# Reading a nanobody interface on a Pseudomonas HigA antitoxin

Let us begin with a glutamate. It sat on a helix of our target, a HigA family addiction module antitoxin from Pseudomonas, flanked in sequence by nonpolar residues and paired with arginines from the starting nanobody's CDR3 loop.

Here is the target: MSRIGMRPIHPGEILSEEFLKPLGMTTEALARSLNETEAEIGDVVSQQAGVSAGLAKKLSIQLNTTPEFWLNLQSSFDLRTAQIERG

And here is the starting nanobody, our binder: QVQLQESGGGLVQPGGSLRLSCAASGDVFNIFAVGWYRQAPGHQRELVAVKIGAGKTRYTESVKGRFTISRDNARKMVYLQMNSLKPEDTAVYYCNARELDIDGGDVYRYDYWGQGTQVTVSS

In silico complex, binder last:
Amino acid sequence: MSRIGMRPIHPGEILSEEFLKPLGMTTEALARSLNETEAEIGDVVSQQAGVSAGLAKKLSIQLNTTPEFWLNLQSSFDLRTAQIERG
Amino acid sequence: QVQLQESGGGLVQPGGSLRLSCAASGDVFNIFAVGWYRQAPGHQRELVAVKIGAGKTRYTESVKGRFTISRDNARKMVYLQMNSLKPEDTAVYYCNARELDIDGGDVYRYDYWGQGTQVTVSS
């Protein structure tokens, strides 16, 4: 067993690798189910945008997680990124 | 750490049914996904069914409508109900569980596998 990586892990990577790929779900299909644009979901999956509290709630409903699952992933990414940037 | 043990395999006639069981032991609190895979001789291991979170599932096309994955968290069990079995379902079936653990800003992913249980569909 190993860590996913030694680098900060963006929630978009978890969304893509652990949810969308195993479920055979496209970003377009997810965006439609969330009533979000494909561009907005695509930005999260491509790690250009984070998961907001609003999006965390929508993801939790659609993917049957808690909102805290996504918020904790985002907080972990932000913390790890800040640690690396300080040195 | 999580250990998985499959049971319920065996020999069955075409059209028959089997229910595979996967008993998990250890700390299963952070298991977010469970699944079943199978491998026939001379073939690569393939996905049969996956269940993520409380409800989202995916099945490989050849088993849709015939197989059902379920999870009983209280008993630490994962099941695969297999109906209308066909000879091409013959394989060793493996239980899989995935864990994500966040500790100190790091994300750890663990994959756990059982030893497998043989399913043989033959007249």

Every structure, and every gain, loss or tie that follows, was estimated by computation rather than measured. Numbering runs sequentially along each chain, not by an antibody scheme.

That glutamate was the target's Glu18. Nearby, the binder's CDR2 lay against target Phe19, Pro22 and Leu23, while CDR3 stretched from the target's N-terminal tail to the helix carrying Phe69, Leu73 and Ser76. Each candidate was made from, and compared with, the best design so far, which we will call the parent.

## 1. G104P+Y108F

With G104P+Y108F, both in CDR3, the candidate ranked far better and became the parent. Binder Gly104 had made no steady contact, and proline only grazed target Ser76 and Leu79. Phe108 rested against target Arg3, as tyrosine had. Elsewhere, Ile102 reached target Phe69, and the backbones of Asp103 and Asp106 gained hydrogen bonds to target Ser76. Proline may have stiffened the loop in a useful shape, but neither substitution was tested alone.

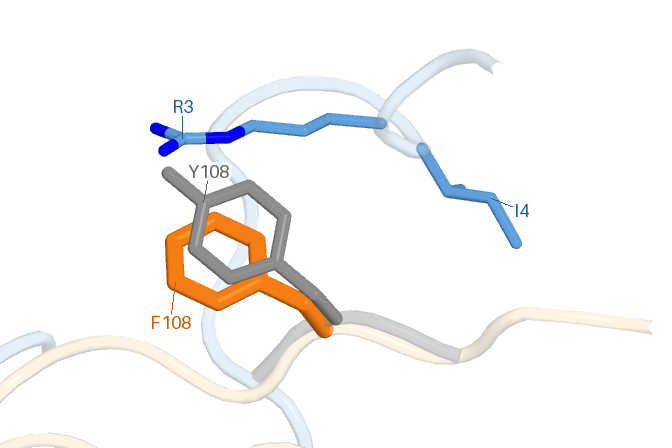
Y108F beside target Arg3 and Ile4, with the old side chain gray, the new one orange and target residues blue. Here and below, any dashes link polar atoms that lie close in one sampled model; a bond that most other predictions lack is treated as absent in the text.

## 2. V107G

V107G, in CDR3, made predicted affinity fall sharply. The valine had nestled against target Ile9 and Leu73, and with glycine no reliable binding pose emerged. Removing the side chain probably emptied a hydrophobic niche and loosened the loop.

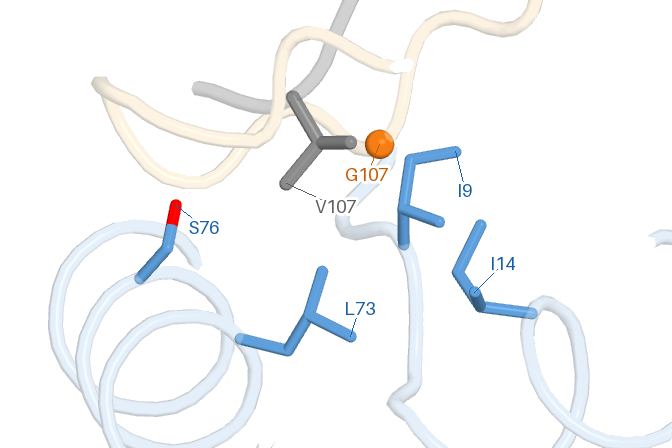
V107G laid onto the parent's pose, near target Ile9, Ile14, Leu73 and Ser76.

## 3. R98K

The CDR3 substitution R98K ranked about level with the parent, which stayed. Arginine had formed a salt bridge with target Glu18, whereas lysine hardly reached it. Binder Lys56 also lost its hydrogen bond to target Gln62 and its contact with Leu63. These interactions apparently mattered little, or the retained positive charge was enough.

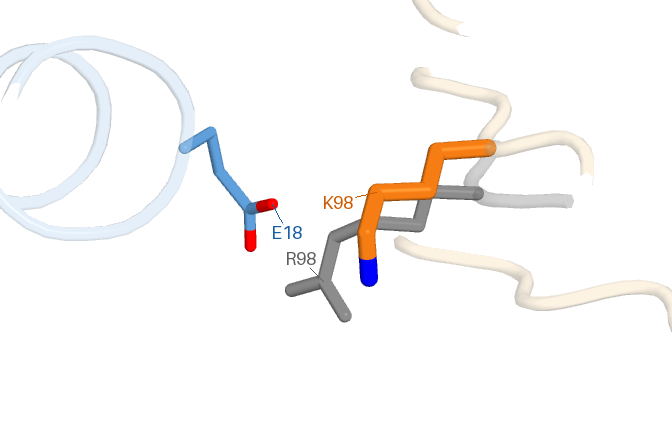
R98K beside target Glu18.

## 4. I52V+I102P

I52V+I102P, in CDR2 and CDR3 respectively, was predicted to diminish binding severely. In the parent, Ile52 covered target Phe19, Pro22 and Leu23, and Ile102 covered target Phe69, Asn72 and Leu73. The candidate could not be placed with confidence. Both substitutions trimmed hydrophobic contact surface, and proline also constrains the backbone, so we cannot apportion the loss.

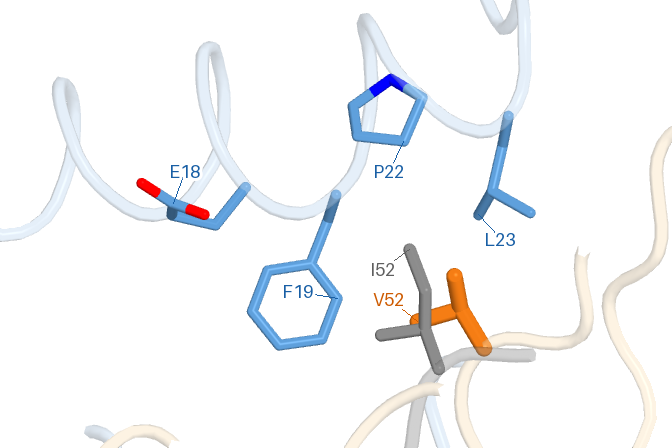
I52V among target Glu18, Phe19, Pro22 and Leu23.

## 5. R58W+F108E

Next came R58W+F108E, which ranked worse. Arg58, in CDR2, had donated hydrogen bonds to the backbone of target Lys21 and Pro22 and lain against Leu23 and Gly24; tryptophan kept only Leu23. In CDR3, Glu108 scarcely met target Arg3 despite its opposite charge, where phenylalanine had made good contact. Either change could have been responsible.

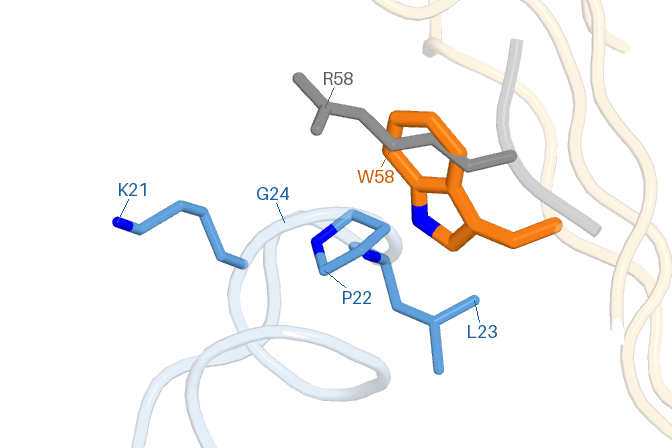
R58W near target Lys21, Pro22, Leu23 and Gly24.

## 6. I102V

With I102V alone, predicted affinity fell. Valine still touched target Asn72 and Leu73 but no longer reached Phe69, and binder Arg109 slipped off target Ile14. The difference is just one methylene, which suggests that this CDR3 position needed isoleucine's full reach.

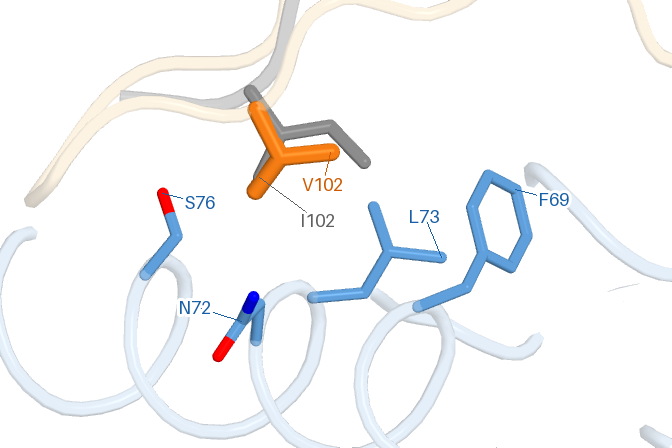
I102V facing target Phe69, Asn72, Leu73 and Ser76.

## 7. T57W+I102Q

The pair T57W+I102Q ranked far worse. Thr57, in CDR2, had only brushed target Leu23, while Ile102 had lain on the patch around target Phe69 and Leu73. No trustworthy pose was found for the candidate. A polar amide would plausibly suit that patch poorly, though the bulky tryptophan may also have interfered.

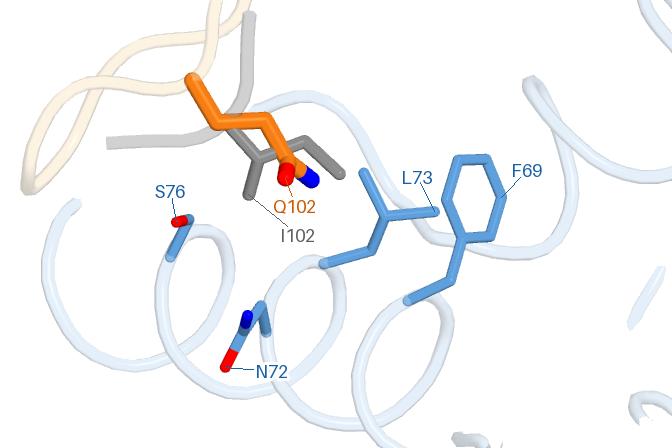
I102Q near target Phe69, Asn72, Leu73 and Ser76.

## 8. Y112T

Y112T left predicted affinity essentially unchanged and was not carried forward. Tyr112, at the end of CDR3, had touched target Met1 in the starting design but had no steady contact in the parent. Threonine had none either, so there was presumably little to lose.

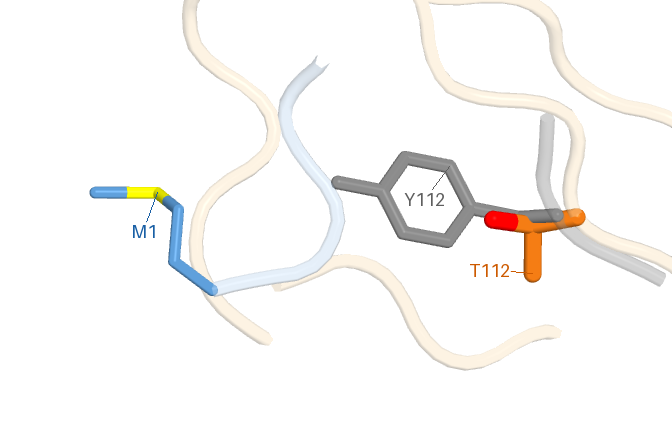
Y112T with target Met1.

## 9. D106Y

D106Y, in CDR3, was predicted to boost binding, and this candidate became the parent. The aspartate had salt-bridged target Arg3 and Arg80 in the starting design, but by now contributed only a backbone hydrogen bond to target Ser76. Tyrosine packed against target Arg3, Met6 and Arg80, and hydrogen-bonded to Arg80. Notice that arginine offers more than charge: its flat head and aliphatic stem can support a ring, which likely helped here.

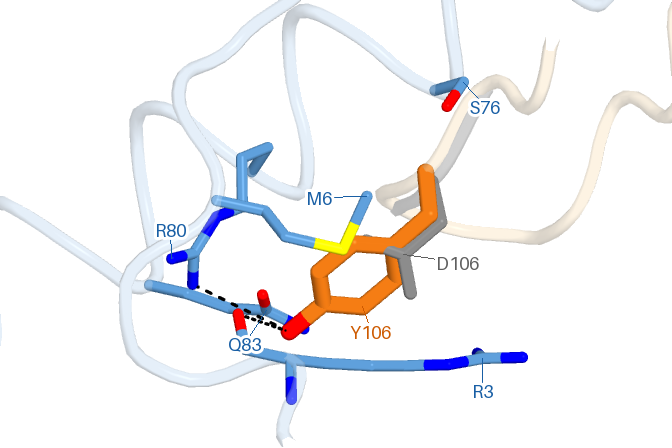
D106Y among target Arg3, Met6, Ser76, Arg80 and Gln83.

## 10. D103L

For D103L, also in CDR3, the ranking hardly moved, and we kept the parent. Leucine gave up the aspartate's salt bridge with target Arg3 but preserved the backbone hydrogen bond to target Ser76. The main chain seemed to matter more here than the charge.

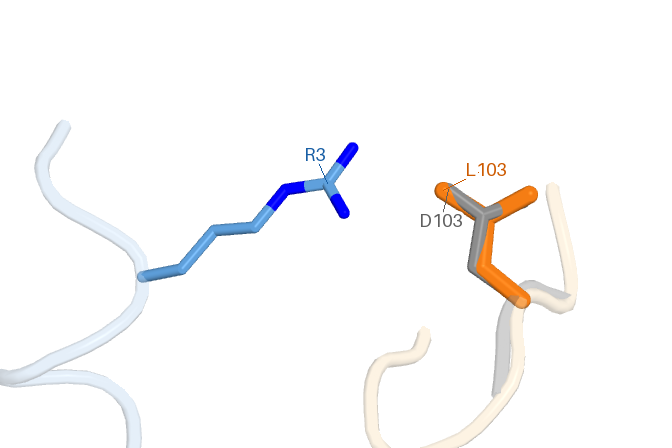
D103L beside target Arg3.

## 11. R58Y

Predicted affinity fell with R58Y. Tyrosine stayed on target Leu23 but lost arginine's contact with Gly24 and its hydrogen bond to the Pro22 backbone. Binder Ile52 also came away from target Pro22. One reading is that the rigid ring fitted this helix end poorly and disturbed the neighboring CDR2 packing.

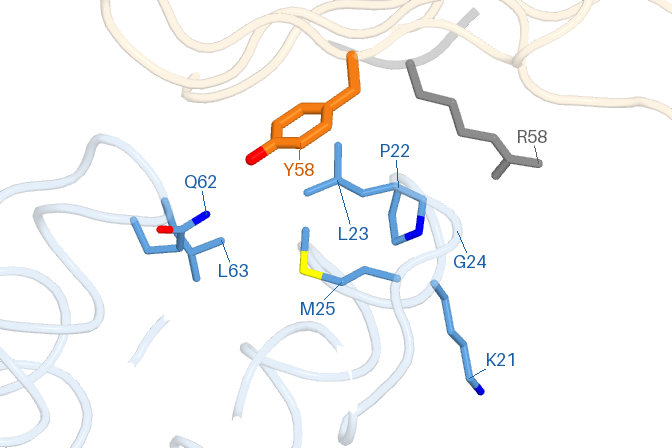
R58Y near target Lys21 through Met25, Gln62 and Leu63.

## 12. I102F+R109I

I102F+R109I, both in CDR3, ranked far below the parent. Phenylalanine, though larger than isoleucine, lost target Phe69. Arg109 had formed salt bridges with target Glu13 and Glu18 and touched Ile14, albeit close to the like charge of Arg7. Isoleucine instead leaned on target Ile4 and Glu18, with a backbone hydrogen bond to Ser2. Binder Asp103 also let go of target Ser76, and Phe108 of target Met6. Poor shape, lost charge pairing or both could account for the drop.

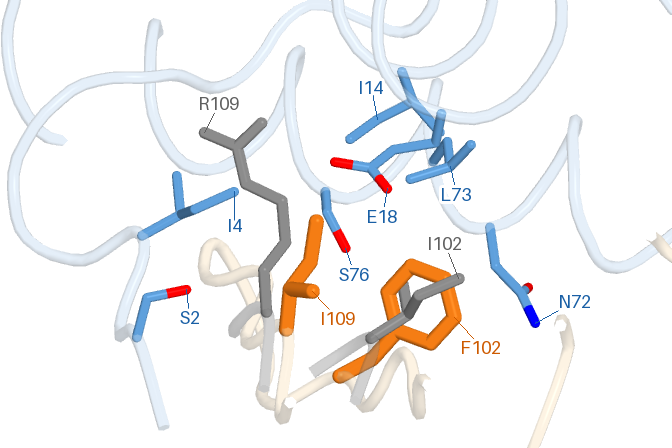
I102F+R109I with target Ser2, Ile4, Ile14, Glu18, Asn72, Leu73 and Ser76.

## 13. F108L

F108L was predicted to diminish binding. Phenylalanine had spanned target Arg3 and Met6, but leucine reached only Met6. Nearby in CDR3, Tyr106 lost its hold on target Arg80 and hydrogen-bonded to Arg3 instead. A flat ring at 108 may therefore have both covered Arg3 and helped position its neighbor.

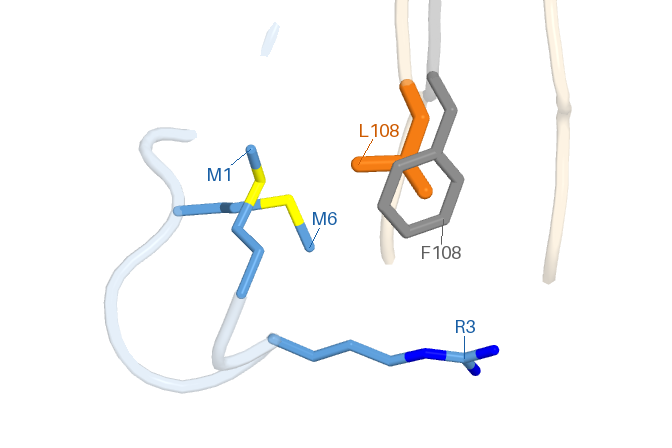
F108L beside target Met1, Arg3 and Met6.

## 14. I52A

Back in CDR2, I52A ranked worse. Alanine remained in contact with target Phe19 and Leu23 but fell short of Pro22, and binder Asp103 lost its salt bridge to target Arg3. Since that bridge had looked dispensable in candidate 10, the underfilled hydrophobic patch was the likelier cause.

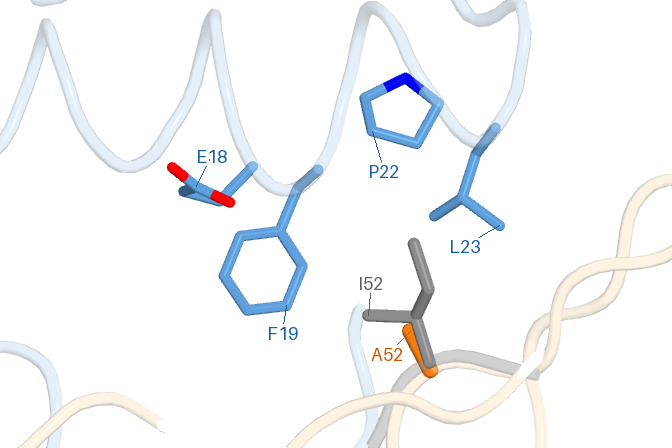
I52A facing target Glu18, Phe19, Pro22 and Leu23.

## 15. F32L

With F32L, in CDR1, predicted affinity rose, giving us a new parent. Leucine kept phenylalanine's contacts with target Glu18 and Phe19 and added target Phe69. The smaller, branched side chain apparently settled between the target's rings more easily than another ring could.

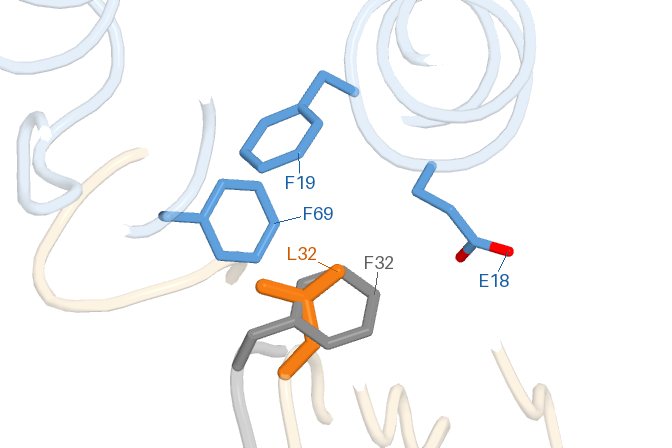
F32L among target Glu18, Phe19 and Phe69.

## 16. R58S

R58S ranked about the same as the parent and was not adopted. Serine touched only target Leu23, forfeiting arginine's hydrogen bonds to the Lys21 and Pro22 backbone, while binder Val50 gained contact with target Pro22. Those bonds were thus apparently replaceable, and tyrosine's earlier cost more likely came from its bulk.

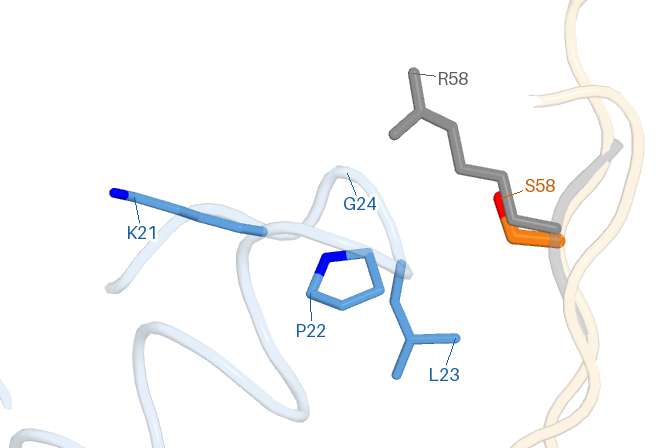
R58S near target Lys21, Pro22, Leu23 and Gly24.

## What the target wanted

The best design overall was candidate 15, carrying F32L+G104P+D106Y+Y108F. It ranked far better than the start, and its interface was predicted with confidence.

Its sequence was: QVQLQESGGGLVQPGGSLRLSCAASGDVFNILAVGWYRQAPGHQRELVAVKIGAGKTRYTESVKGRFTISRDNARKMVYLQMNSLKPEDTAVYYCNARELDIDPGYVFRYDYWGQGTQVTVSS

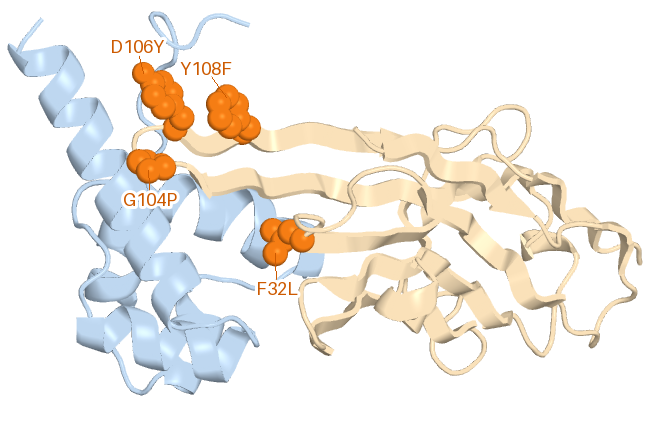
The final complex, with the target pale blue, the binder pale orange and side chains changed from the start as orange spheres.

So what did the predictions favor? First came well-fitted aliphatic side chains on the target's hydrophobic patches: binder Leu32 against Phe19 and Phe69, Ile52 against Phe19, Pro22 and Leu23, Ile102 against Phe69 and Leu73, and Val107 against Ile9 and Leu73. Binder Leu100 also lay on this surface, though it was never varied.

They also favored aromatic rings at binder positions 106 and 108, against target Arg3 and Met6, with Tyr106 reaching Arg80. The better designs held a CDR3 backbone hydrogen-bonded to target Ser76, perhaps helped by Pro104. Positive charge at binder 98 and 109 complemented the glutamate we began with, although lysine sufficed at 98 and Arg109 was never changed alone. Positions 103 and 112 tolerated the substitutions tried.

The predictions argued against shrinking binder positions 52, 102 or 107, removing the ring at 108, or placing a bulky aromatic at 58, where arginine or serine served about equally well.